Designing a minibinder for a group II intron maturase-specific domain

The binder covers a largely hydrophobic surface of helices and loop, edged with arginines, on a group II intron maturase-specific domain-containing protein from Bacilli. All structures and binding outcomes here are computed estimates, and none has been measured.

Target sequence: MYYRWIQYFGTGFIKRYIQNIESCLHRRMRQQILKRWKKCRTKIERLIALGLDLDSAKRIGFSRKKYWCLARTPELHRAITKEKLYQWGLVNLVALAERVYLTY

Starting binder, 82 residues: PHYFFMAKDQIDVLYDDAKSKRSKHLARFTINFTRALIEQAESALRKTKYDDDKADYRRSARSALRHAKRINRKAIRLFNSL

Folding the sequences together gives this model.
Amino acid sequence: MYYRWIQYFGTGFIKRYIQNIESCLHRRMRQQILKRWKKCRTKIERLIALGLDLDSAKRIGFSRKKYWCLARTPELHRAITKEKLYQWGLVNLVALAERVYLTY
Amino acid sequence: PHYFFMAKDQIDVLYDDAKSKRSKHLARFTINFTRALIEQAESALRKTKYDDDKADYRRSARSALRHAKRINRKAIRLFNSL
């Protein structure tokens, strides 16, 4: 009974918290993935494998811009979608909160 | 590919924010998230135990496991202090 009240308010708080940080988390993940592809050729090859056209992949792979800047580009969003982030290990925090706080 | 660094980074963000805001709710959620990551990493190690092509993956999982255990302990201490 006491847990039901806390679980309900905890879920609402966590959902709002996730909404406030979600875009920043996705941008951070894209930044770190791009950084892990150390060579320009690797970046271009991986971006093409993820569905980017050659010109867009070259623009990203040869860019002198910082990875934080590149991570917000439409090209990176097209290549590294939200669905791919979750497939690759991003934890769905809403689903986890629902499982934890709405047990029973 | 599976990138355990994503979950590691997520728990760092959660714990740091829980500490900064002194939030019992976020500390509790961090405890539960780290428990889930520990289970995920242990499962990954079991499932790939005999797969020679997954050595780097297992190394990443072990690193995530160690980190999740450390943050779990810190989050429990934070929760109890609030």

Each step alters the baseline, the best design up to that point. Changes come in pairs, so neither can take sole credit or blame. Residues belong to the binder unless marked as the target's.

1. Y3 lies against target W88, sharing a backbone hydrogen bond, and F33 touches target V91, L93 and L96. Is a variant with Y3→E and F33→M predicted to outperform the baseline? No, it underperforms badly and is dropped. The model cannot place it reliably; losing two aromatic rings from a greasy interface may be why.

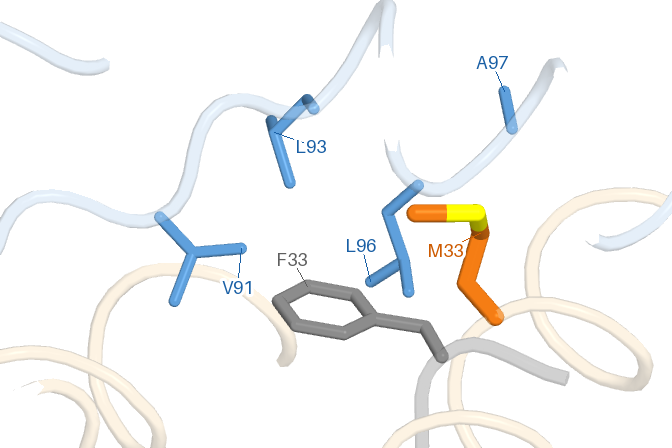
F33→M near target V91, L93, L96 and A97, with the old side chain gray, the new orange and target residues blue. In every panel, a dashed line is a polar contact in that particular model; the discussion ignores those that don't recur across predictions.

2. Q10, in the first helix, touches target L90 and V91 and hydrogen-bonds to the latter's backbone; Q40 has no lasting contact. Q10→E with Q40→D: keep or toss? Toss; predicted binding worsens sharply, and no dependable complex emerges. Glutamate would bring charge among hydrophobic residues and lose glutamine's hydrogen-bond donor.

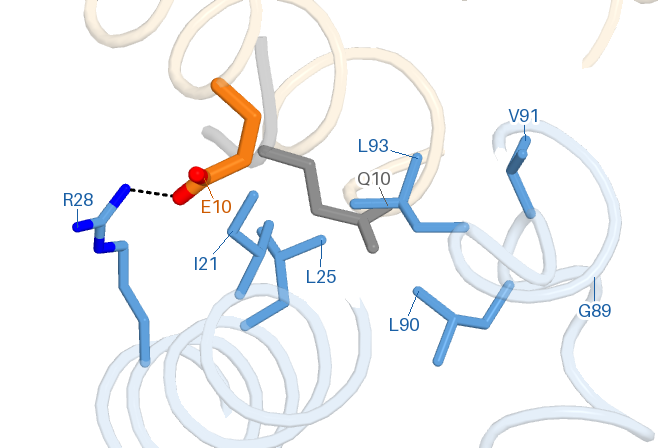
Q10→E near target L25, L90, V91 and L93.

3. In the first helix, D9 meets target M29 and forms a salt bridge with target R28, while L14 touches target Y17. If the baseline acquires D9→T and L14→F, which way does predicted binding move? Far upward, making this the new baseline. The binder repositions: T9 touches target R28, M29 and Q32, F14 reaches target Y17 and L93, and D16 takes over the salt bridge. The larger ring plausibly fills hydrophobic space while the charge pairing survives.

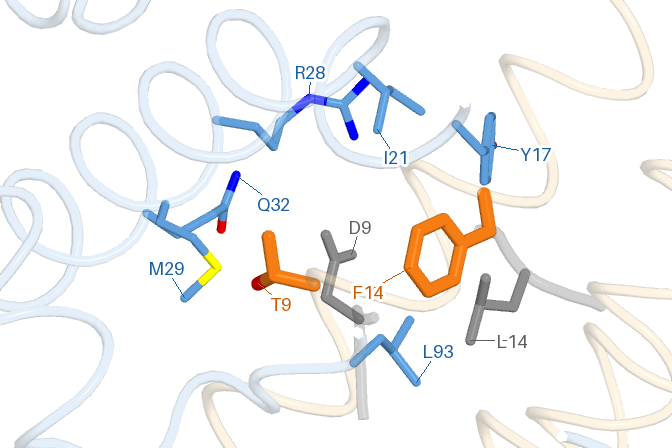
D9→T and L14→F with target Y17, R28, M29, Q32 and L93.

4. F14 rests against target Y17 and L93, and E39 grazes target Y2. Are F14→R and E39→Y bad news for predicted binding? Yes, it suffers greatly, so the baseline stands. In a shifted complex, R14 only brushes target I21 and L25, and Y39 finds no steady partner. Charged arginine probably suits this oily site poorly.

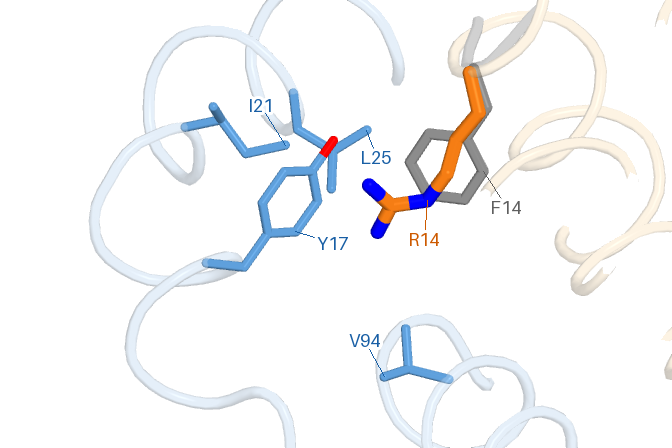
F14→R near target Y17, I21 and L25, with the old binder overlaid on the new pose.

5. Q10 now touches target L25 and L90, still bonding to the target's V91 backbone; E39 skims target Y2. Is the version with Q10→R and E39→H predicted to be a better binder? No, it is a much poorer one and is discarded. The binder moves, R10 retains only target L25, and H39 makes no lasting contact. Alongside step 2, this suggests that position 10 dislikes either charge.

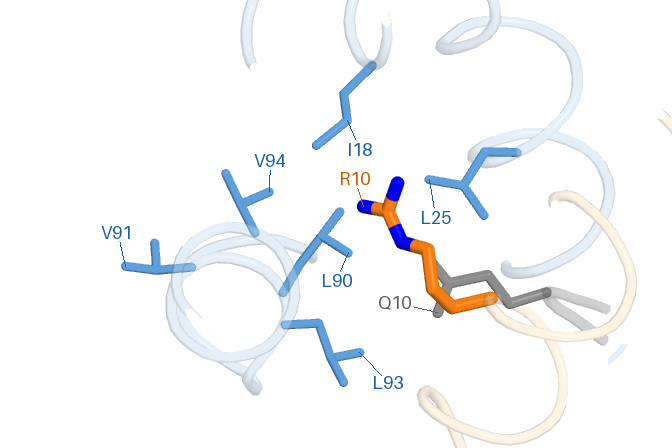
Q10→R near target L25, L90, V91 and L93.

6. Q10 has those same partners, and neighboring V13 touches target I21, L25 and R28. Do Q10→F and V13→D outperform the baseline in prediction? No, they fall far short and are dropped. After a shift, F10 reaches target I18, L25, M29, L90, L93 and V94, while D13 keeps only target R28, as a salt bridge. The ring may be too bulky, or valine's hydrophobic contacts may be worth more than the charge pair.

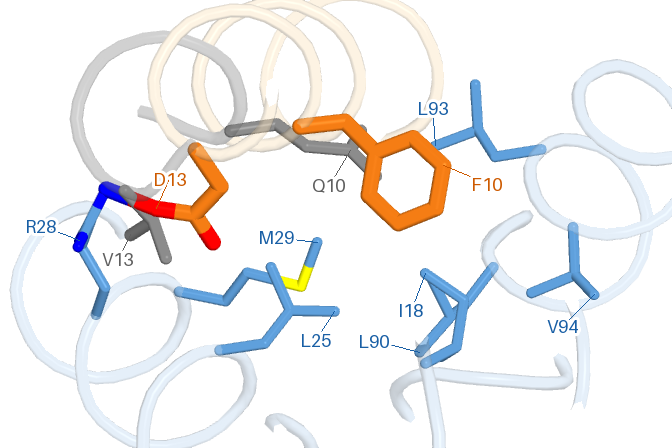
Q10→F and V13→D with target L25, R28, M29, L90 and L93.

7. D17 hydrogen-bonds to target Y17 and touches target I21; the binder's own R28 lies against target Y8 and F9. D17→M with R28→M: keep or toss? Toss; modelled binding is far weaker. The binder resettles with M17 beside target I21, C24 and R28, and M28 loses steady contact. Methionine cannot replace aspartate's hydrogen bond, which may contribute.

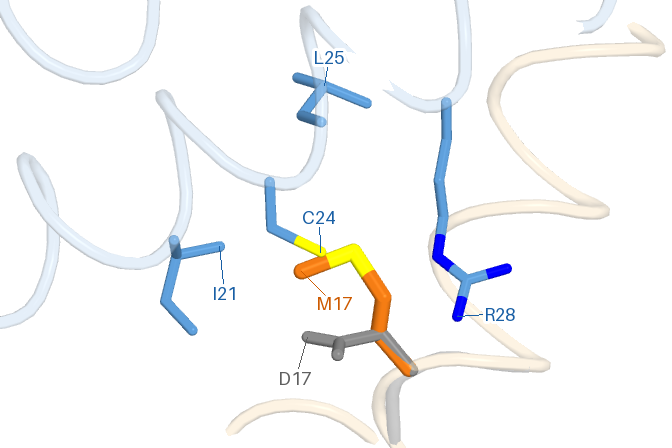
D17→M near target I21, C24 and R28, with the old binder overlaid on the new pose.

8. D16 pairs with target R28, and F33 touches target W5, V91 and L93. With D16→P and F33→L, where does predicted binding go? Steeply downward, so the baseline stays. No trustworthy arrangement is found. Proline removes the salt bridge and probably disrupts the first helix.

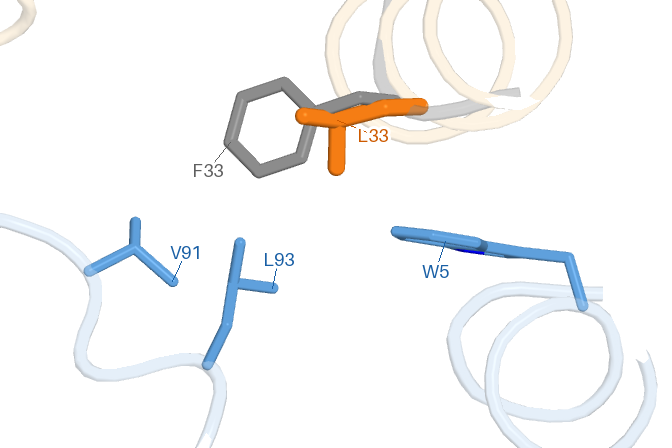
F33→L near target W5, V91 and L93, with the variant overlaid on the earlier design's pose.

9. F33 has those same contacts, and A36, a turn further along the second helix, touches target Y2. Are F33→L and A36→V bad news? Yes, predicted binding suffers, and the pair is dropped. L33 meets target V91, L93 and L96, V36 only grazes the target, and the repositioned binder loses D16's salt bridge. Leucine may fill the site less well than phenylalanine. The milder loss hints that proline added to the damage in step 8.

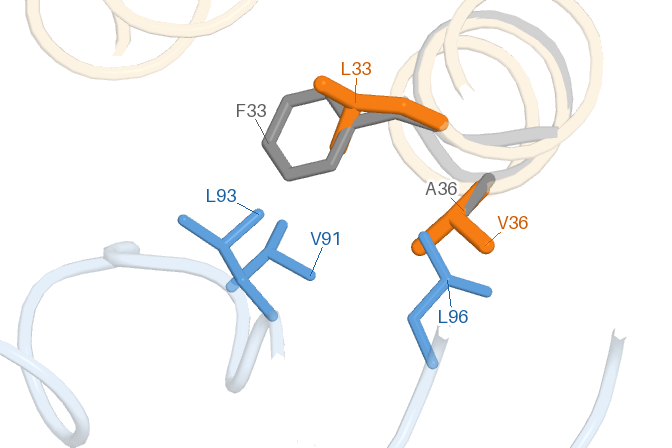
F33→L and A36→V with target V91, L93 and L96, the old binder overlaid on the new pose.

10. In the second helix, F29 nestles among target W5, F9, F13, I14, Y17 and L93, while N32 touches target W5 and F9. Do F29→L and N32→F make a better predicted binder? No, a far poorer one, which is set aside. L29 loses target F13, I14 and L93, while F32 adds target Y8. A new ring nearby apparently cannot make up for shrinking a well-surrounded one.

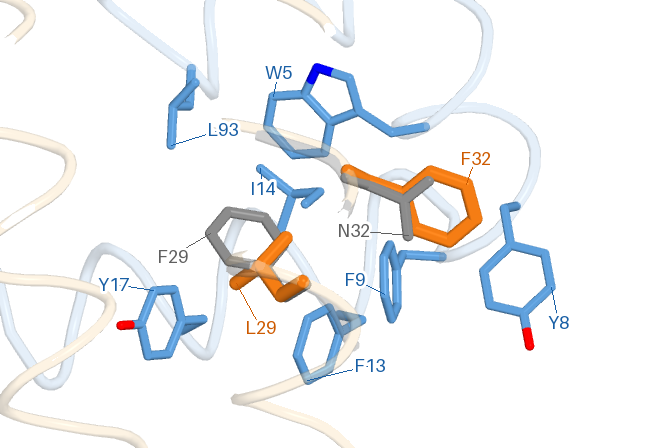
F29→L and N32→F with target W5, Y8, F9, F13, I14, Y17 and L93.

11. D16 forms the salt bridge to target R28, and Q40 hydrogen-bonds to target Y2. Is a variant with D16→E and Q40→E expected to outperform the baseline? No, they perform about alike, and the baseline is retained. E16 preserves the bridge, and E40 touches target M1 instead. Either acid seems to serve at position 16.

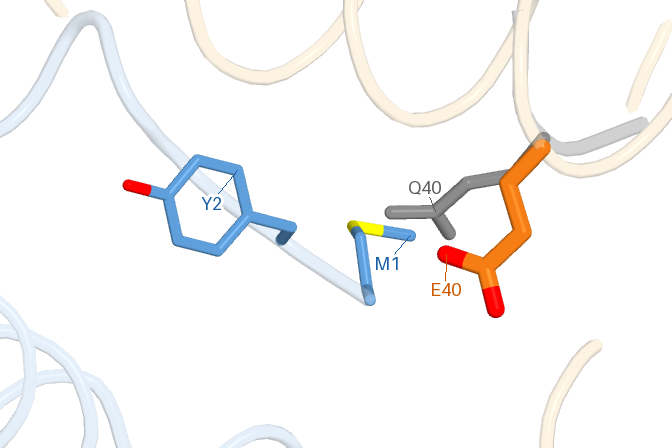
Q40→E near target M1 and Y2.

12. Q10 touches target L25 and L90 and bonds to the target's V91 backbone; A36 touches target Y2. Q10→L with A36→V: keep or toss? Keep; predicted binding improves, giving a new baseline. The binder shifts, setting L10 against target L25 and L93, and V36 against target L96 and V100. Modest hydrophobic side chains seem to repay the lost hydrogen bond. A36→V also features in step 9's loss, so its value may depend on context.

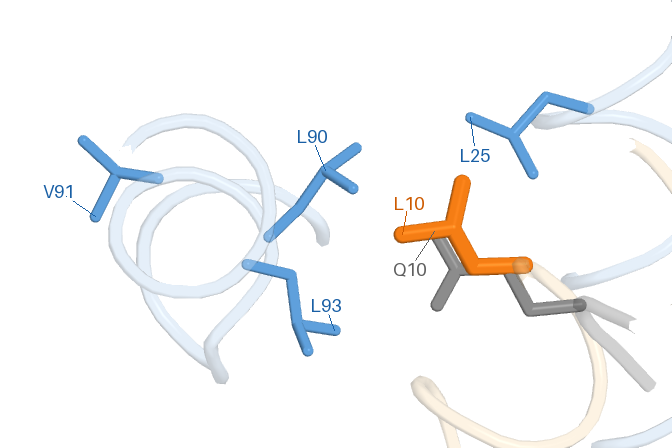
Q10→L with target L25, L90, V91 and L93.

13. F14 now touches target Y17 and I18, and F33 covers target L96, A97 and V100. Given F14→M and F33→W, which way does modelled binding move? Far downward, leaving the baseline in place. M14 keeps only target Y17; W33 adds target L93, but L10 loses it. Methionine may underfill one site, or tryptophan crowd the other.

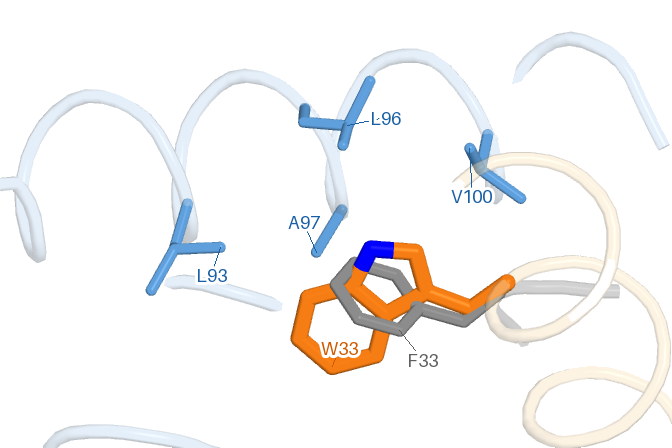
F33→W with target L93, L96, A97 and V100.

14. Y3 lies against target N92 and L93, while Q40 brushes target L96. Are Y3→F and Q40→A bad news for predicted binding? No, the news is about neutral, and the baseline stays. F3 keeps both partners, and A40 has no steady one. The tyrosine hydroxyl and the glutamine both appear dispensable.

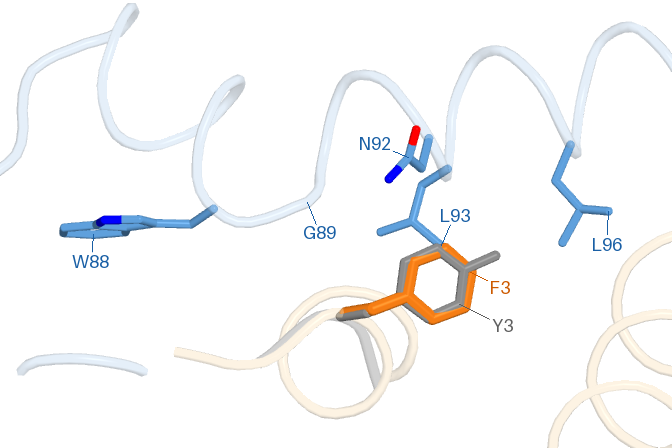
Y3→F near target W88, N92 and L93.

15. L10 touches target L25 and L93; H25 touches target F13 and hydrogen-bonds to target Y101. Is the L10→M and H25→R version a better predicted binder? No, it is roughly on par and is not adopted. M10 adds target L90 and V94, and R25 preserves the hydrogen bond and the target F13 contact. Both seem able to do their predecessors' jobs.

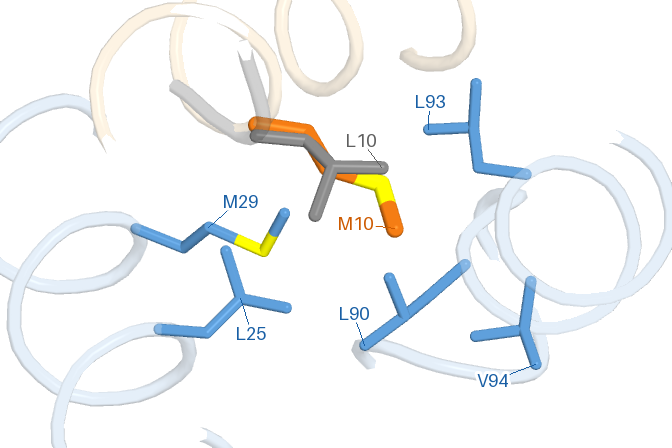
L10→M with target L25, L90, L93 and V94.

16. H2, in the opening loop, skims target R36 and W88; A64, in the third helix, has no steady target contact. Are H2→D and A64→L predicted to outperform the baseline? Yes, and this variant replaces it. D2 only grazes target W88, L64 stays off the interface, and M6 loses target W88 and L90. The contacts do not explain the gain.

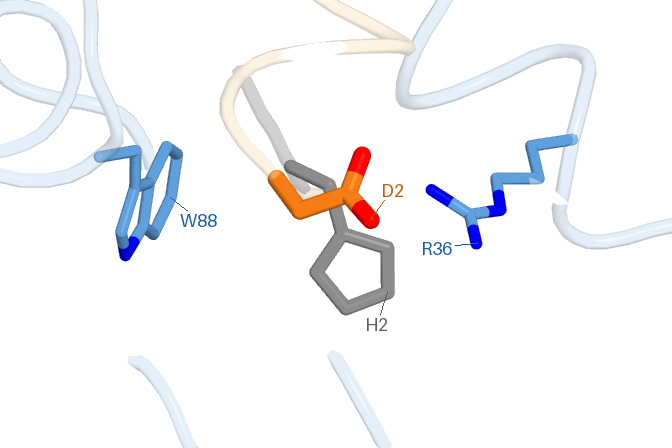
H2→D near target R36 and W88.

17. P1 touches target I33 and W88, and L10 touches target L25. P1→I with L10→W: keep or toss? Toss; predicted binding worsens greatly. I1 keeps proline's partners and W10 adds target L90, L93 and V94, but A7 loses target L93 and F14 loses target A97. As in step 6, a ring at position 10 may displace its neighbors.

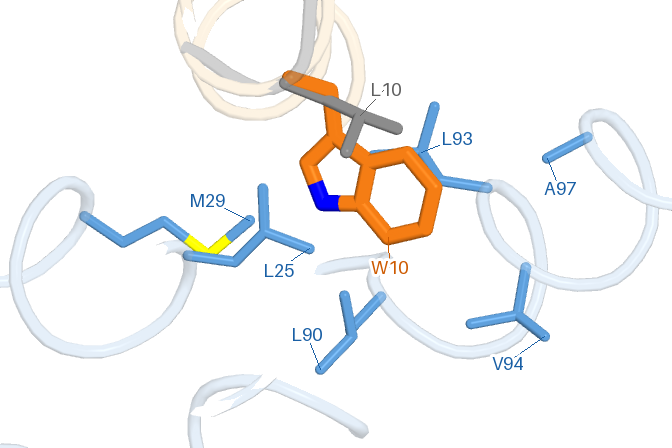
L10→W with target L25, L90, L93 and V94.

18. F5 lies across target Q32, I33 and R36, and L26 touches target F13 and Y17. If the baseline acquires F5→L and L26→S, where does predicted binding go? Downward, so neither is carried forward. L5 keeps all three partners, whereas S26 holds neither. Small, polar serine probably leaves the two target rings less covered.

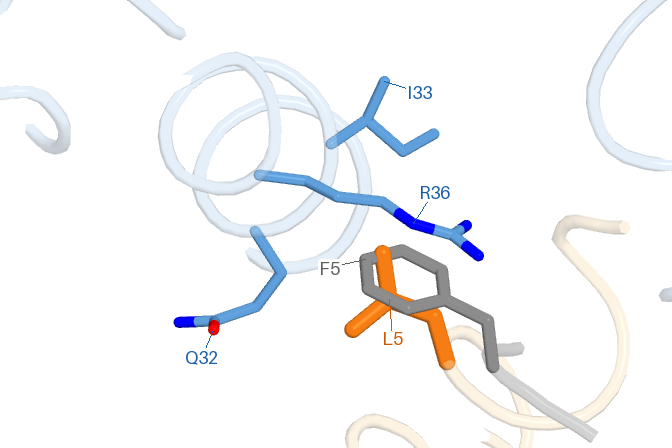
F5→L with target Q32, I33 and R36.

19. M6 sits against target M29 and L85, and L37 brushes target L93 and L96. Are M6→Q and L37→E bad news? Yes, predicted binding suffers heavily, and the baseline stands. The model finds no convincing placement, plausibly because both changes present polar groups to hydrophobic surface.

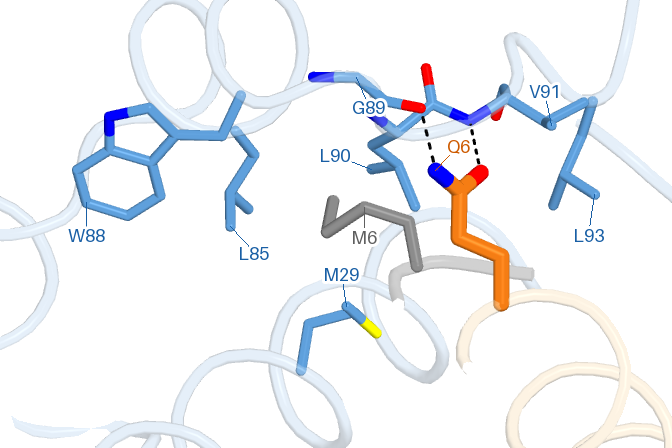
M6→Q near target M29, L85, W88 and L90.

The best design comes from step 16 and carries H2→D, D9→T, Q10→L, L14→F, A36→V and A64→L. It is predicted to bind far better than the start, with a confidently modelled interface.

Final binder: PDYFFMAKTLIDVFYDDAKSKRSKHLARFTINFTRVLIEQAESALRKTKYDDDKADYRRSARSLLRHAKRINRKAIRLFNSL

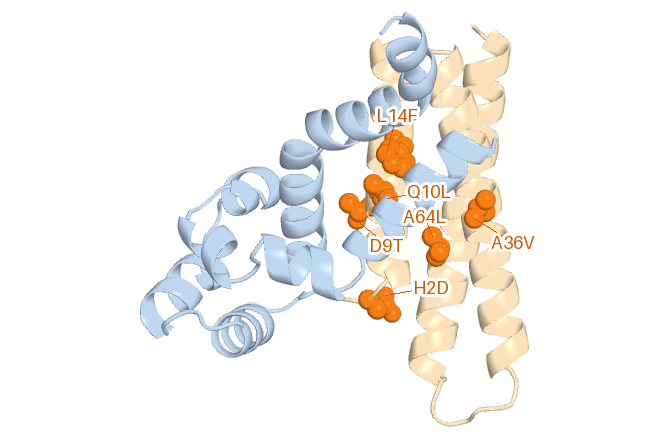
The final complex, with the target pale blue, the binder pale orange and side chains that differ from the start as orange spheres.

The predictions favor hydrophobic coverage by two helices, with size matched to each site. In the first, they favor an aromatic at 3 beside target N92 and L93, nonpolar residues at 5, 6 and 13, and phenylalanine at 14 against target Y17 and I21. Position 10, facing target L25, suits leucine or methionine. In the second helix, they favor leucine at 26 by target F13 and Y17, phenylalanines at 29 and 33 around target A97, and, alongside L10, valine at 36 against target L96 and V100.

The favored polar contacts are an acid at 16 for target R28, aspartate at 17 for target Y17, and histidine or arginine at 25 for target Y101. With the caution that every change had a partner, the predictions argue against charge or large rings at 10, proline in the first helix, replacing F14, F29 or F33, and polar substitutions on the hydrophobic face.